Q: What is the starting design, and how does it sit?

A: It is an antibody Fv against a Pseudomonas DUF7079 domain-containing protein. All structures and binding changes here are computed, not measured in a lab.

Q: The target reads: MIDRERLWLDIAELWLDTEQDEAALRHLAAVLRASGLSREELNAIYLFEVAPLVWPNCWSVAGVWSGFEPSWLIAQCRRNQQRGGWHRLKCRLLRWPMTYANREDWQRVMHML

The Fv, numbered sequentially along each chain, reads: VH: EVQLVQSGAEVKKPGASVKVSCKASGYSFTSLFIYWVRQAPGQGLEWIGEIRLPILSTNFNEKFKSRATLTVDTSTSTAYLELSSLRSEDTAVYYCARGYPFRYWGQGTLVTVSS VL: DIQMTQSPSSLSASVGDRVTITCKASQNIYYYVAWFQQKPGKAPKGLIRSSEVLYSGVPSRFSGSGSGTDFTLTISSLQPEDFATYYCQQYFRSPYTFGQGTKVEIK

The two are predicted to dock like this:
């Protein structure tokens, strides 16, 4: 059984600018499969809960994102989970800049489910 | 395939500077961190710092921050580490690495600091 | 700075043996651990990231586990090409730090 906190942590790894080889993507797919959530639910977690929190790492000039502190990430993703339609609209409008760096990897993972 | 080729061995006197090059091939140079790590003879590995492409931001081990400079020439896909005010304890093999966290490594450049 | 302490510092083993190397962090680093193999005169080679995720091309006899402060690298059936020095490394916070290394030698 994989809980949502594990999903948040593992999905957020996509924004650490790691080289995502086939083994890494298969590992992520296995975690997502074990959650039992539909593809629609997993896409919603990716776009509305994780991406809006961590996407500045791909655009930041600071370069300080060595690793995300798990308790902070979990708390912030939980807040995003509870946000309403205005937040979801913002995420849809900003989809490209938030997900551009790993959208292809995410789609590959979705096809592995 | 990612390949990292470093410049040749160097011998320096205390107080001098050294500049080690690391030429990368087989990947998009614009989206990845370049890391620098050193290994003194018979010792373990020590992280020096990193430069992040394409924005060229840097992050250093505080031990080296005042003496180390990281640069990139994107036209030649070459990264550089310059270390100034050399001391004998700076004698080490210097590695560049890529692929967070440190998946691909150059062959190493021996820098010897002696009088 | 986060210290990484490996044990043992060296070990002798025969081909076919199960080998376990441990690494302890001085503070919680969650799962931000990588493992490297280094043969004499060669650069290190990445084996594992995120405590347990193997890189492509790494034989399945290698596995990693652990979270928090205690981590292990296991070689399930040692092969002749596995005689090398192994390092753990934390990448949770700068400065990134390595364990002192574990030399695996032929018995």

Which residues meet?

A: Heavy-chain R103 and light-chain R49 and E52 form salt bridges with target D21, E13 and R6, respectively. Heavy-chain Y100 and light-chain Y32 and Y96 engage the target's S66–F68 loop.

Q: What's the likely effect of heavy-chain I55L with light-chain S56Y and R93N?

A: Likely a loss in binding. Heavy-chain I55 packs against target V61, and light-chain S56 hydrogen-bonds to target D21. The variant has no reliable pose to show which substitution hurts.

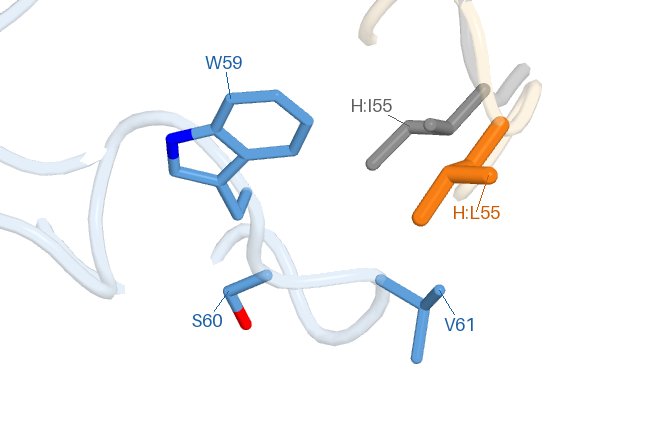
Heavy-chain I55L near target W59, S60 and V61, overlaid on the earlier pose, with old side chain gray, new orange and target blue. Dashes in these pictures mark polar contacts in a single prediction; the text counts only contacts that most of the models share.

Q: What happens to binding with light-chain Y30L, V53I and Y91D?

A: It likely goes down. Leucine cannot reproduce Y30's hydrogen bond to target E69, a possible cause, though the variant's placement is uncertain.

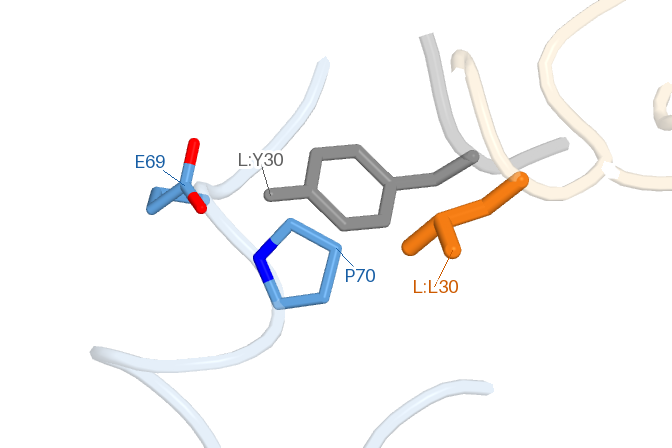
Light-chain Y30L near target E69 and P70.

Q: How does heavy-chain L32Y with light-chain Y32F and S56F compare with the start?

A: It is predicted to bind more weakly. Phenylalanine lacks the hydroxyl that light-chain Y32 can offer the target's F68 backbone, but no clear pose confirms that explanation.

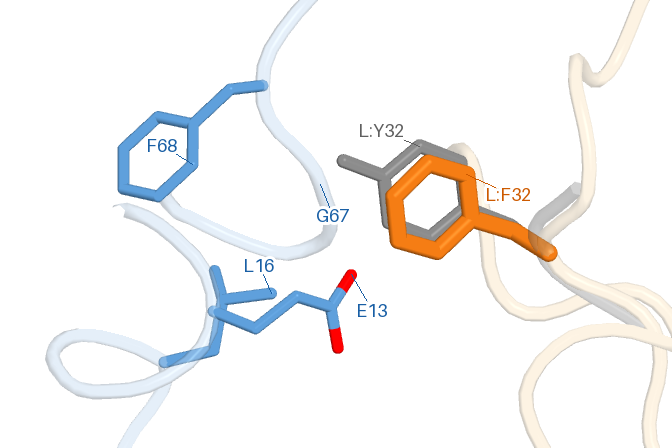
Light-chain Y32F near target G67 and F68, overlaid on the earlier pose.

Q: What does heavy-chain L32H alone do to affinity?

A: Reduces it, in the prediction. The leucine has no stable target contact and the variant's pose is unresolved, so contacts don't explain this.

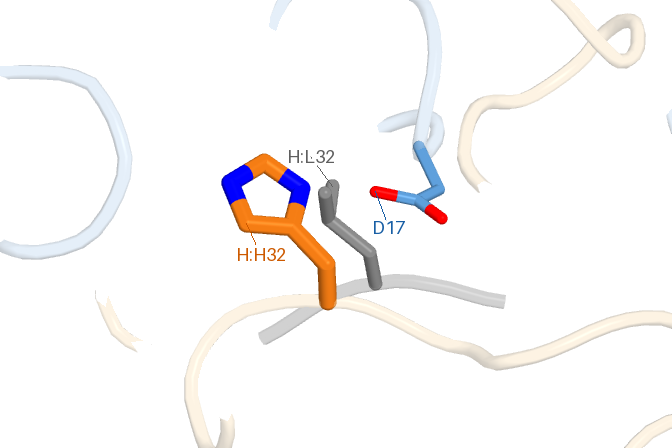
Heavy-chain L32H near target D17.

Q: What's the likely effect of heavy-chain L32H and P54R with light-chain Y32R?

A: Likely a gain, making this the best design so far. The pose shifts. Heavy-chain H32 packs against target T18 and R54 hydrogen-bonds to the target's S60 backbone, where neither predecessor had a steady contact. Light-chain R32 trades target G67 and F68 for the L9 backbone and a salt bridge with E13. Positive charge plausibly suits this acidic surface. All three carry forward, though L32H alone fares worse.

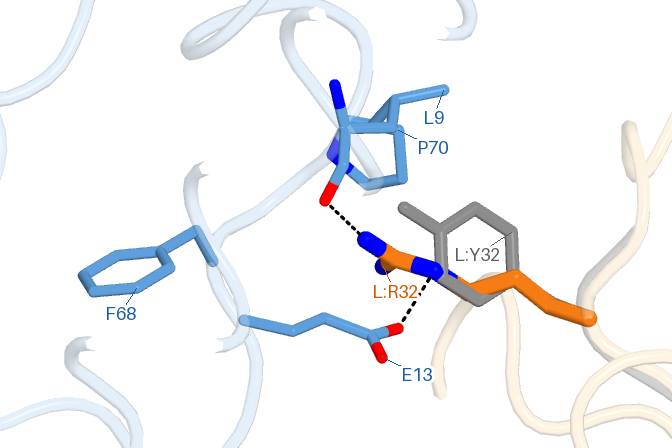
Light-chain Y32R near target L9, E13 and F68, with the old binder overlaid on the new pose.

Q: What happens to binding if heavy-chain R52Y and R54S and light-chain R49K are added?

A: It likely falls sharply, with no dependable pose. Heavy-chain R52 and R54 hydrogen-bond to the target backbone at V64 and S60, and light-chain R49 now pairs with target D21. The replacements may lack arginine's reach and multiple donors.

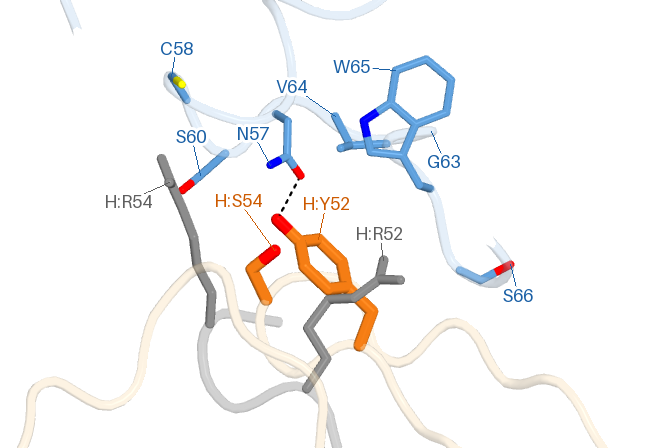
Heavy-chain R52Y and R54S near target S60, V64 and W65.

Q: How does heavy-chain R52I and Y100S with light-chain R93S compare with the best design so far?

A: It is expected to bind more weakly. Besides heavy-chain R52, this removes Y100's ring from target L16 and T18, and light-chain R93's salt bridge with target E69. What replaces those contacts is unclear.

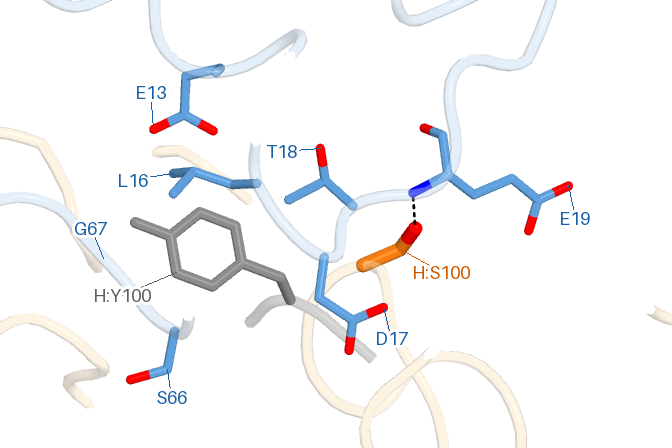
Heavy-chain Y100S near target L16 and T18.

Q: What does heavy-chain R52L alone do to affinity?

A: The predicted affinity drops. Arginine packs against target V64 and W65 while hydrogen-bonding to the V64 backbone. Leucine's side chain can only pack, suggesting the polar tip matters, although the variant cannot be placed reliably.

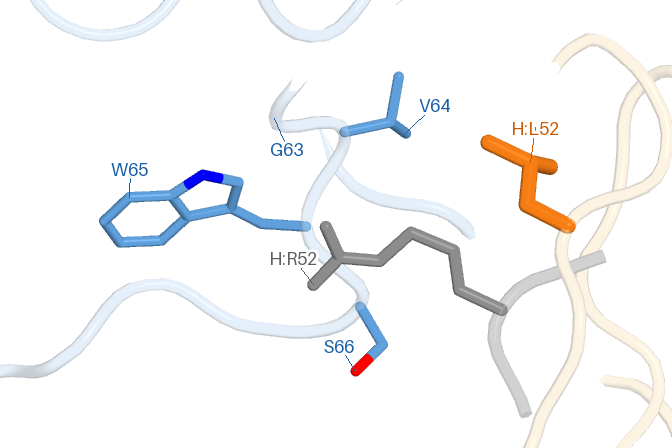
Heavy-chain R52L near target V64 and W65.

Q: What's the likely effect of heavy-chain R54H and Y100L with light-chain Y31R?

A: Likely a loss, without a settled pose. Both heavy-chain contact residues shorten, and light-chain Y31, which rests against target R6, becomes a like charge that could repel it.

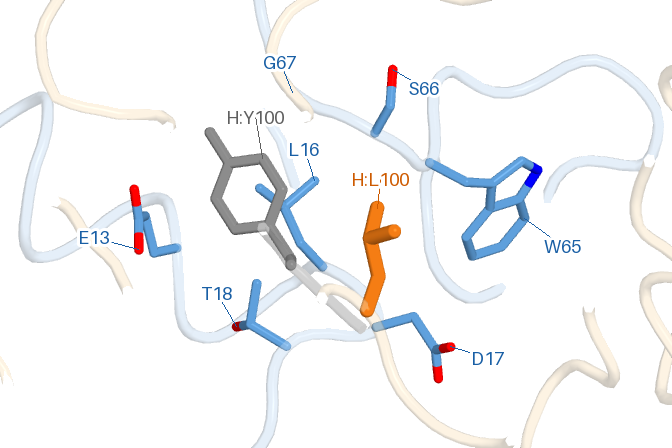
Heavy-chain Y100L near target L16 and T18.

Q: What happens to binding with heavy-chain S31L and light-chain Y30G and Y31W?

A: It likely drops steeply. Light-chain Y30 hydrogen-bonds to target E5 and covers L9 and I74, which glycine cannot do. Tryptophan might also crowd target R6, but the pose is too uncertain to tell.

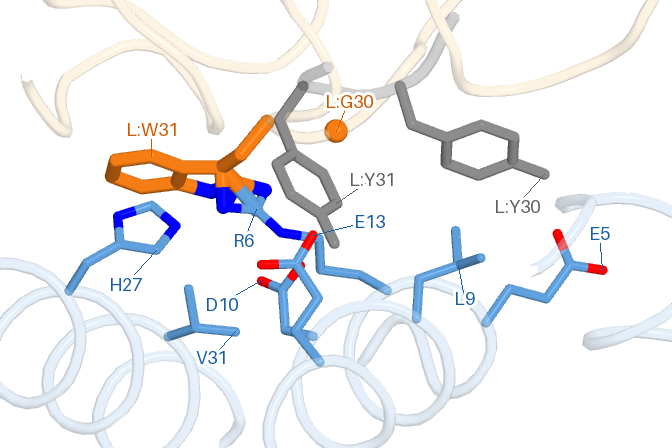
Light-chain Y31W and Y30G near target E5, R6 and L9.

Q: How does heavy-chain R54L with light-chain Y31L and E52Q compare?

A: It is predicted to bind more weakly than the best design so far. No trustworthy pose emerges, but glutamine lacks the charge behind light-chain E52's salt bridge with target R6, and leucine cannot make heavy-chain R54's hydrogen bond.

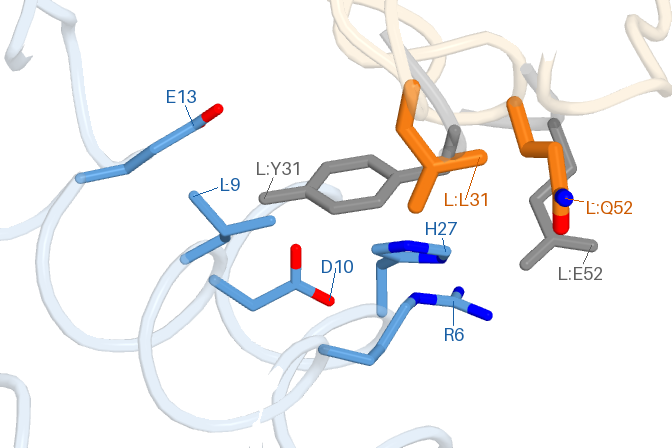
Light-chain Y31L and E52Q near target R6 and H27.

Q: What does heavy-chain S57V with light-chain E52D and F92A do to affinity?

A: Raises it, as modelled, so all three stay. Light-chain D52 keeps the salt bridge with target R6 but loses H27, while A92 still touches target P70. Heavy-chain position 57 has no steady contact either way. Heavy-chain E50 and R52 gain hydrogen bonds to target S66 and the N57 backbone, while R54 loses its bond to target S60. No single substitution can be credited.

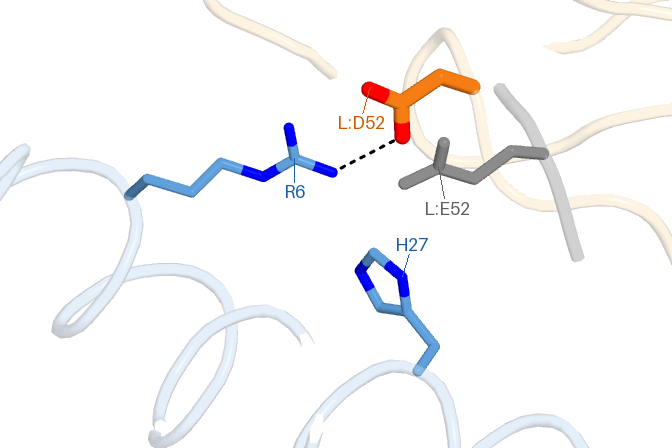
Light-chain E52D near target R6 and H27.

Q: What's the likely effect of light-chain Y96G?

A: Likely a loss. Tyrosine hydrogen-bonds to target S66, whereas glycine makes no lasting contact. Heavy-chain E50 also loses its bond to target S66, so a large side chain here may support its neighbours.

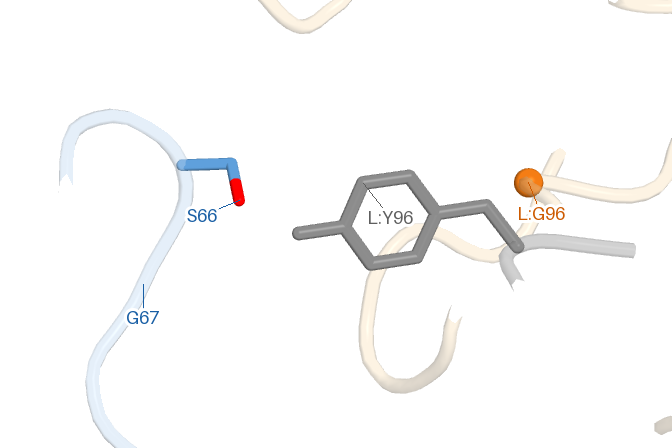
Light-chain Y96G near target S66 and G67.

Q: What happens to binding when heavy-chain S31I and light-chain Y30R accompany light-chain Y96G?

A: It likely falls far below the best design so far. The same hydrogen bonds to target S66 vanish, along with heavy-chain F33's packing there. Light-chain R30 keeps target L9, P70 and I74 but loses S71, and heavy-chain I31 only grazes target D17.

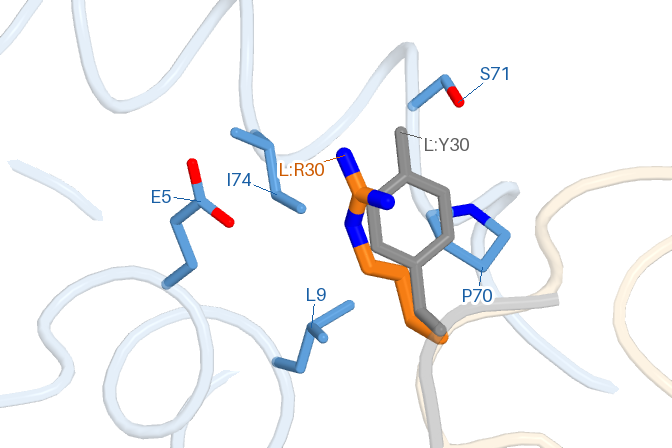
Light-chain Y30R near target L9, P70, S71 and I74.

Q: How does light-chain V53A compare with the best design so far?

A: It is predicted to bind more tightly and is kept. Alanine still packs against target H27, while light-chain S50 and D52 gain hydrogen bonds to target R6 and H27. The smaller side chain may let the loop settle closer.

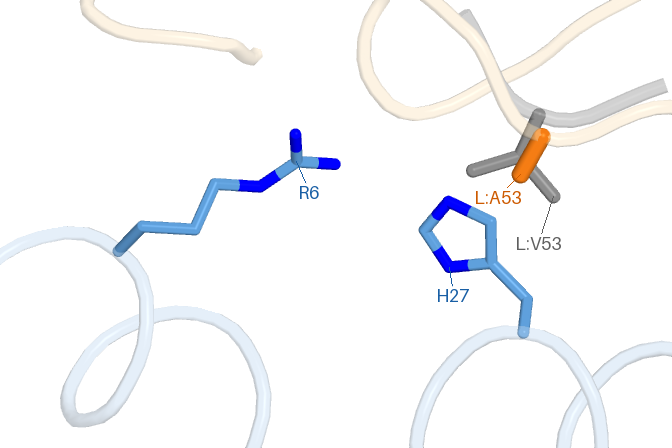
Light-chain V53A near target R6 and H27.

Q: What does heavy-chain F102L with light-chain V33A and Y96W do to affinity?

A: Raises the predicted affinity, and all three carry forward. Light-chain W96 packs against target S66 where tyrosine hydrogen-bonds, hinting that bulk matters more than the hydroxyl. The other two positions have no steady target contact but could reshape the loops, and heavy-chain Y100 gains a backbone hydrogen bond to target T18.

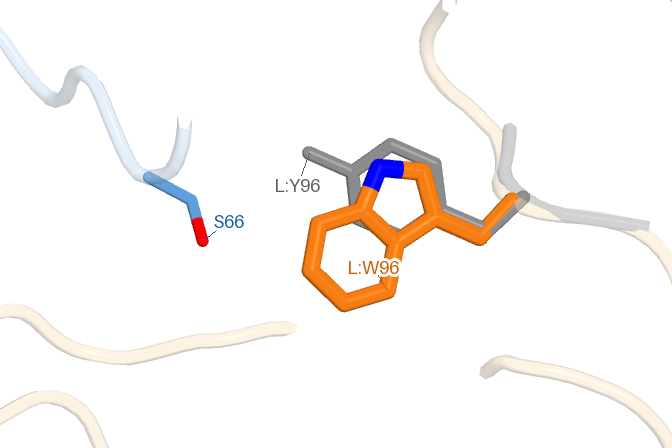
Light-chain Y96W near target S66.

Q: What's the likely effect of heavy-chain R52K, R103Y and Y104F?

A: Likely a large loss. R52 now forms a salt bridge with target D17 and hydrogen-bonds to N57, whereas lysine, despite its charge, only skims the surface. Y103 gives up the salt bridge with target D21, and F104 loses a faint contact with target E19. Heavy-chain R98's bridge to that glutamate also goes.

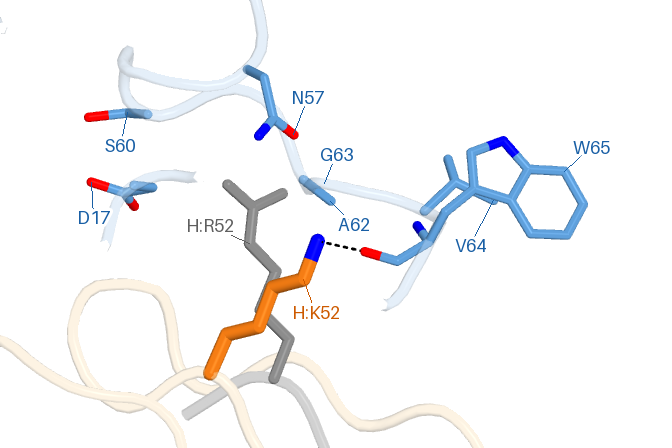
Heavy-chain R52K near target D17, N57 and V64.

Q: What happens to binding with heavy-chain Y100H and light-chain Y30K and Y31E?

A: It likely goes down markedly, with no convincing pose. Heavy-chain Y100 spans target E13, L16, T18, S66 and G67, which histidine may cover poorly. Light-chain Y30's ring leaves target P70 and I74, and glutamate could repel target D3, light-chain Y31's hydrogen-bond partner.

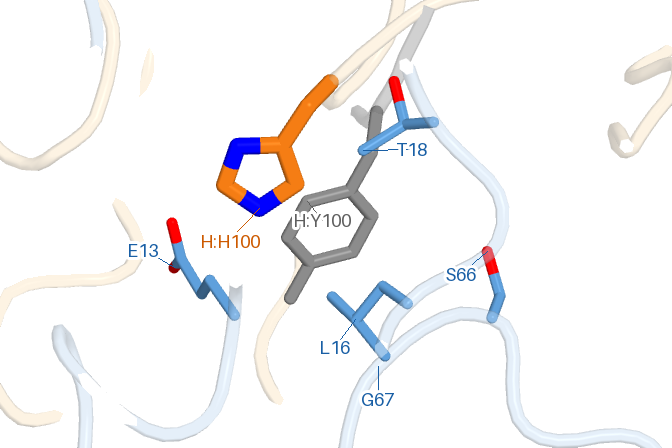
Heavy-chain Y100H near target L16, T18 and S66, overlaid on the earlier pose.

Q: Which design is best overall?

A: The one with heavy-chain L32H, P54R, S57V and F102L and light-chain Y32R, V33A, E52D, V53A, F92A and Y96W. It is predicted to bind far better than the start, with a confidently modelled interface.

Its sequence is: VH: EVQLVQSGAEVKKPGASVKVSCKASGYSFTSHFIYWVRQAPGQGLEWIGEIRLRILVTNFNEKFKSRATLTVDTSTSTAYLELSSLRSEDTAVYYCARGYPLRYWGQGTLVTVSS VL: DIQMTQSPSSLSASVGDRVTITCKASQNIYYRAAWFQQKPGKAPKGLIRSSDALYSGVPSRFSGSGSGTDFTLTISSLQPEDFATYYCQQYARSPWTFGQGTKVEIK

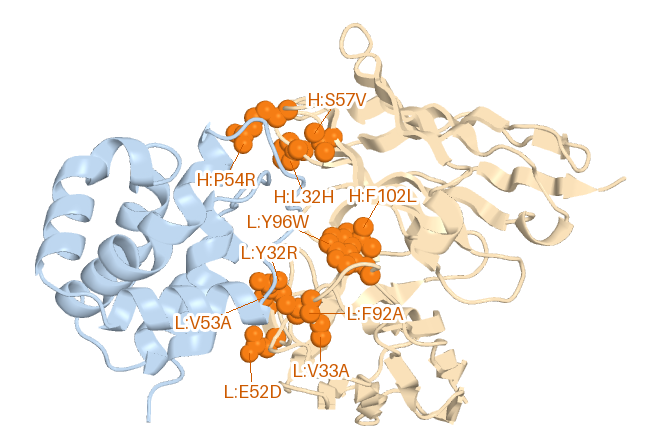
The final complex, with target pale blue, binder pale orange and substituted side chains as orange spheres.

Q: What does this target want from a binder?

A: The predictions favor arginines facing its acidic residues: heavy-chain R52 and R54 at target D17, heavy-chain R98 and R103 at target E19 and D21, and light-chain R49 at target E13. Target R6 and H27 suit an acid at light-chain 52 and a small residue at 53. Aromatic rings at heavy-chain 33 and 100 and light-chain 96 cover target S66, while light-chain Y30 and Y31 meet target P70 and R6.

The clearest things to avoid, each tried alone, are leucine at heavy-chain 52, glycine at light-chain 96 and histidine at heavy-chain 32 without its accompanying substitutions. Replacing heavy-chain Y100 or light-chain Y30 or Y31 also looks unfavorable, though that evidence comes only from combined substitutions.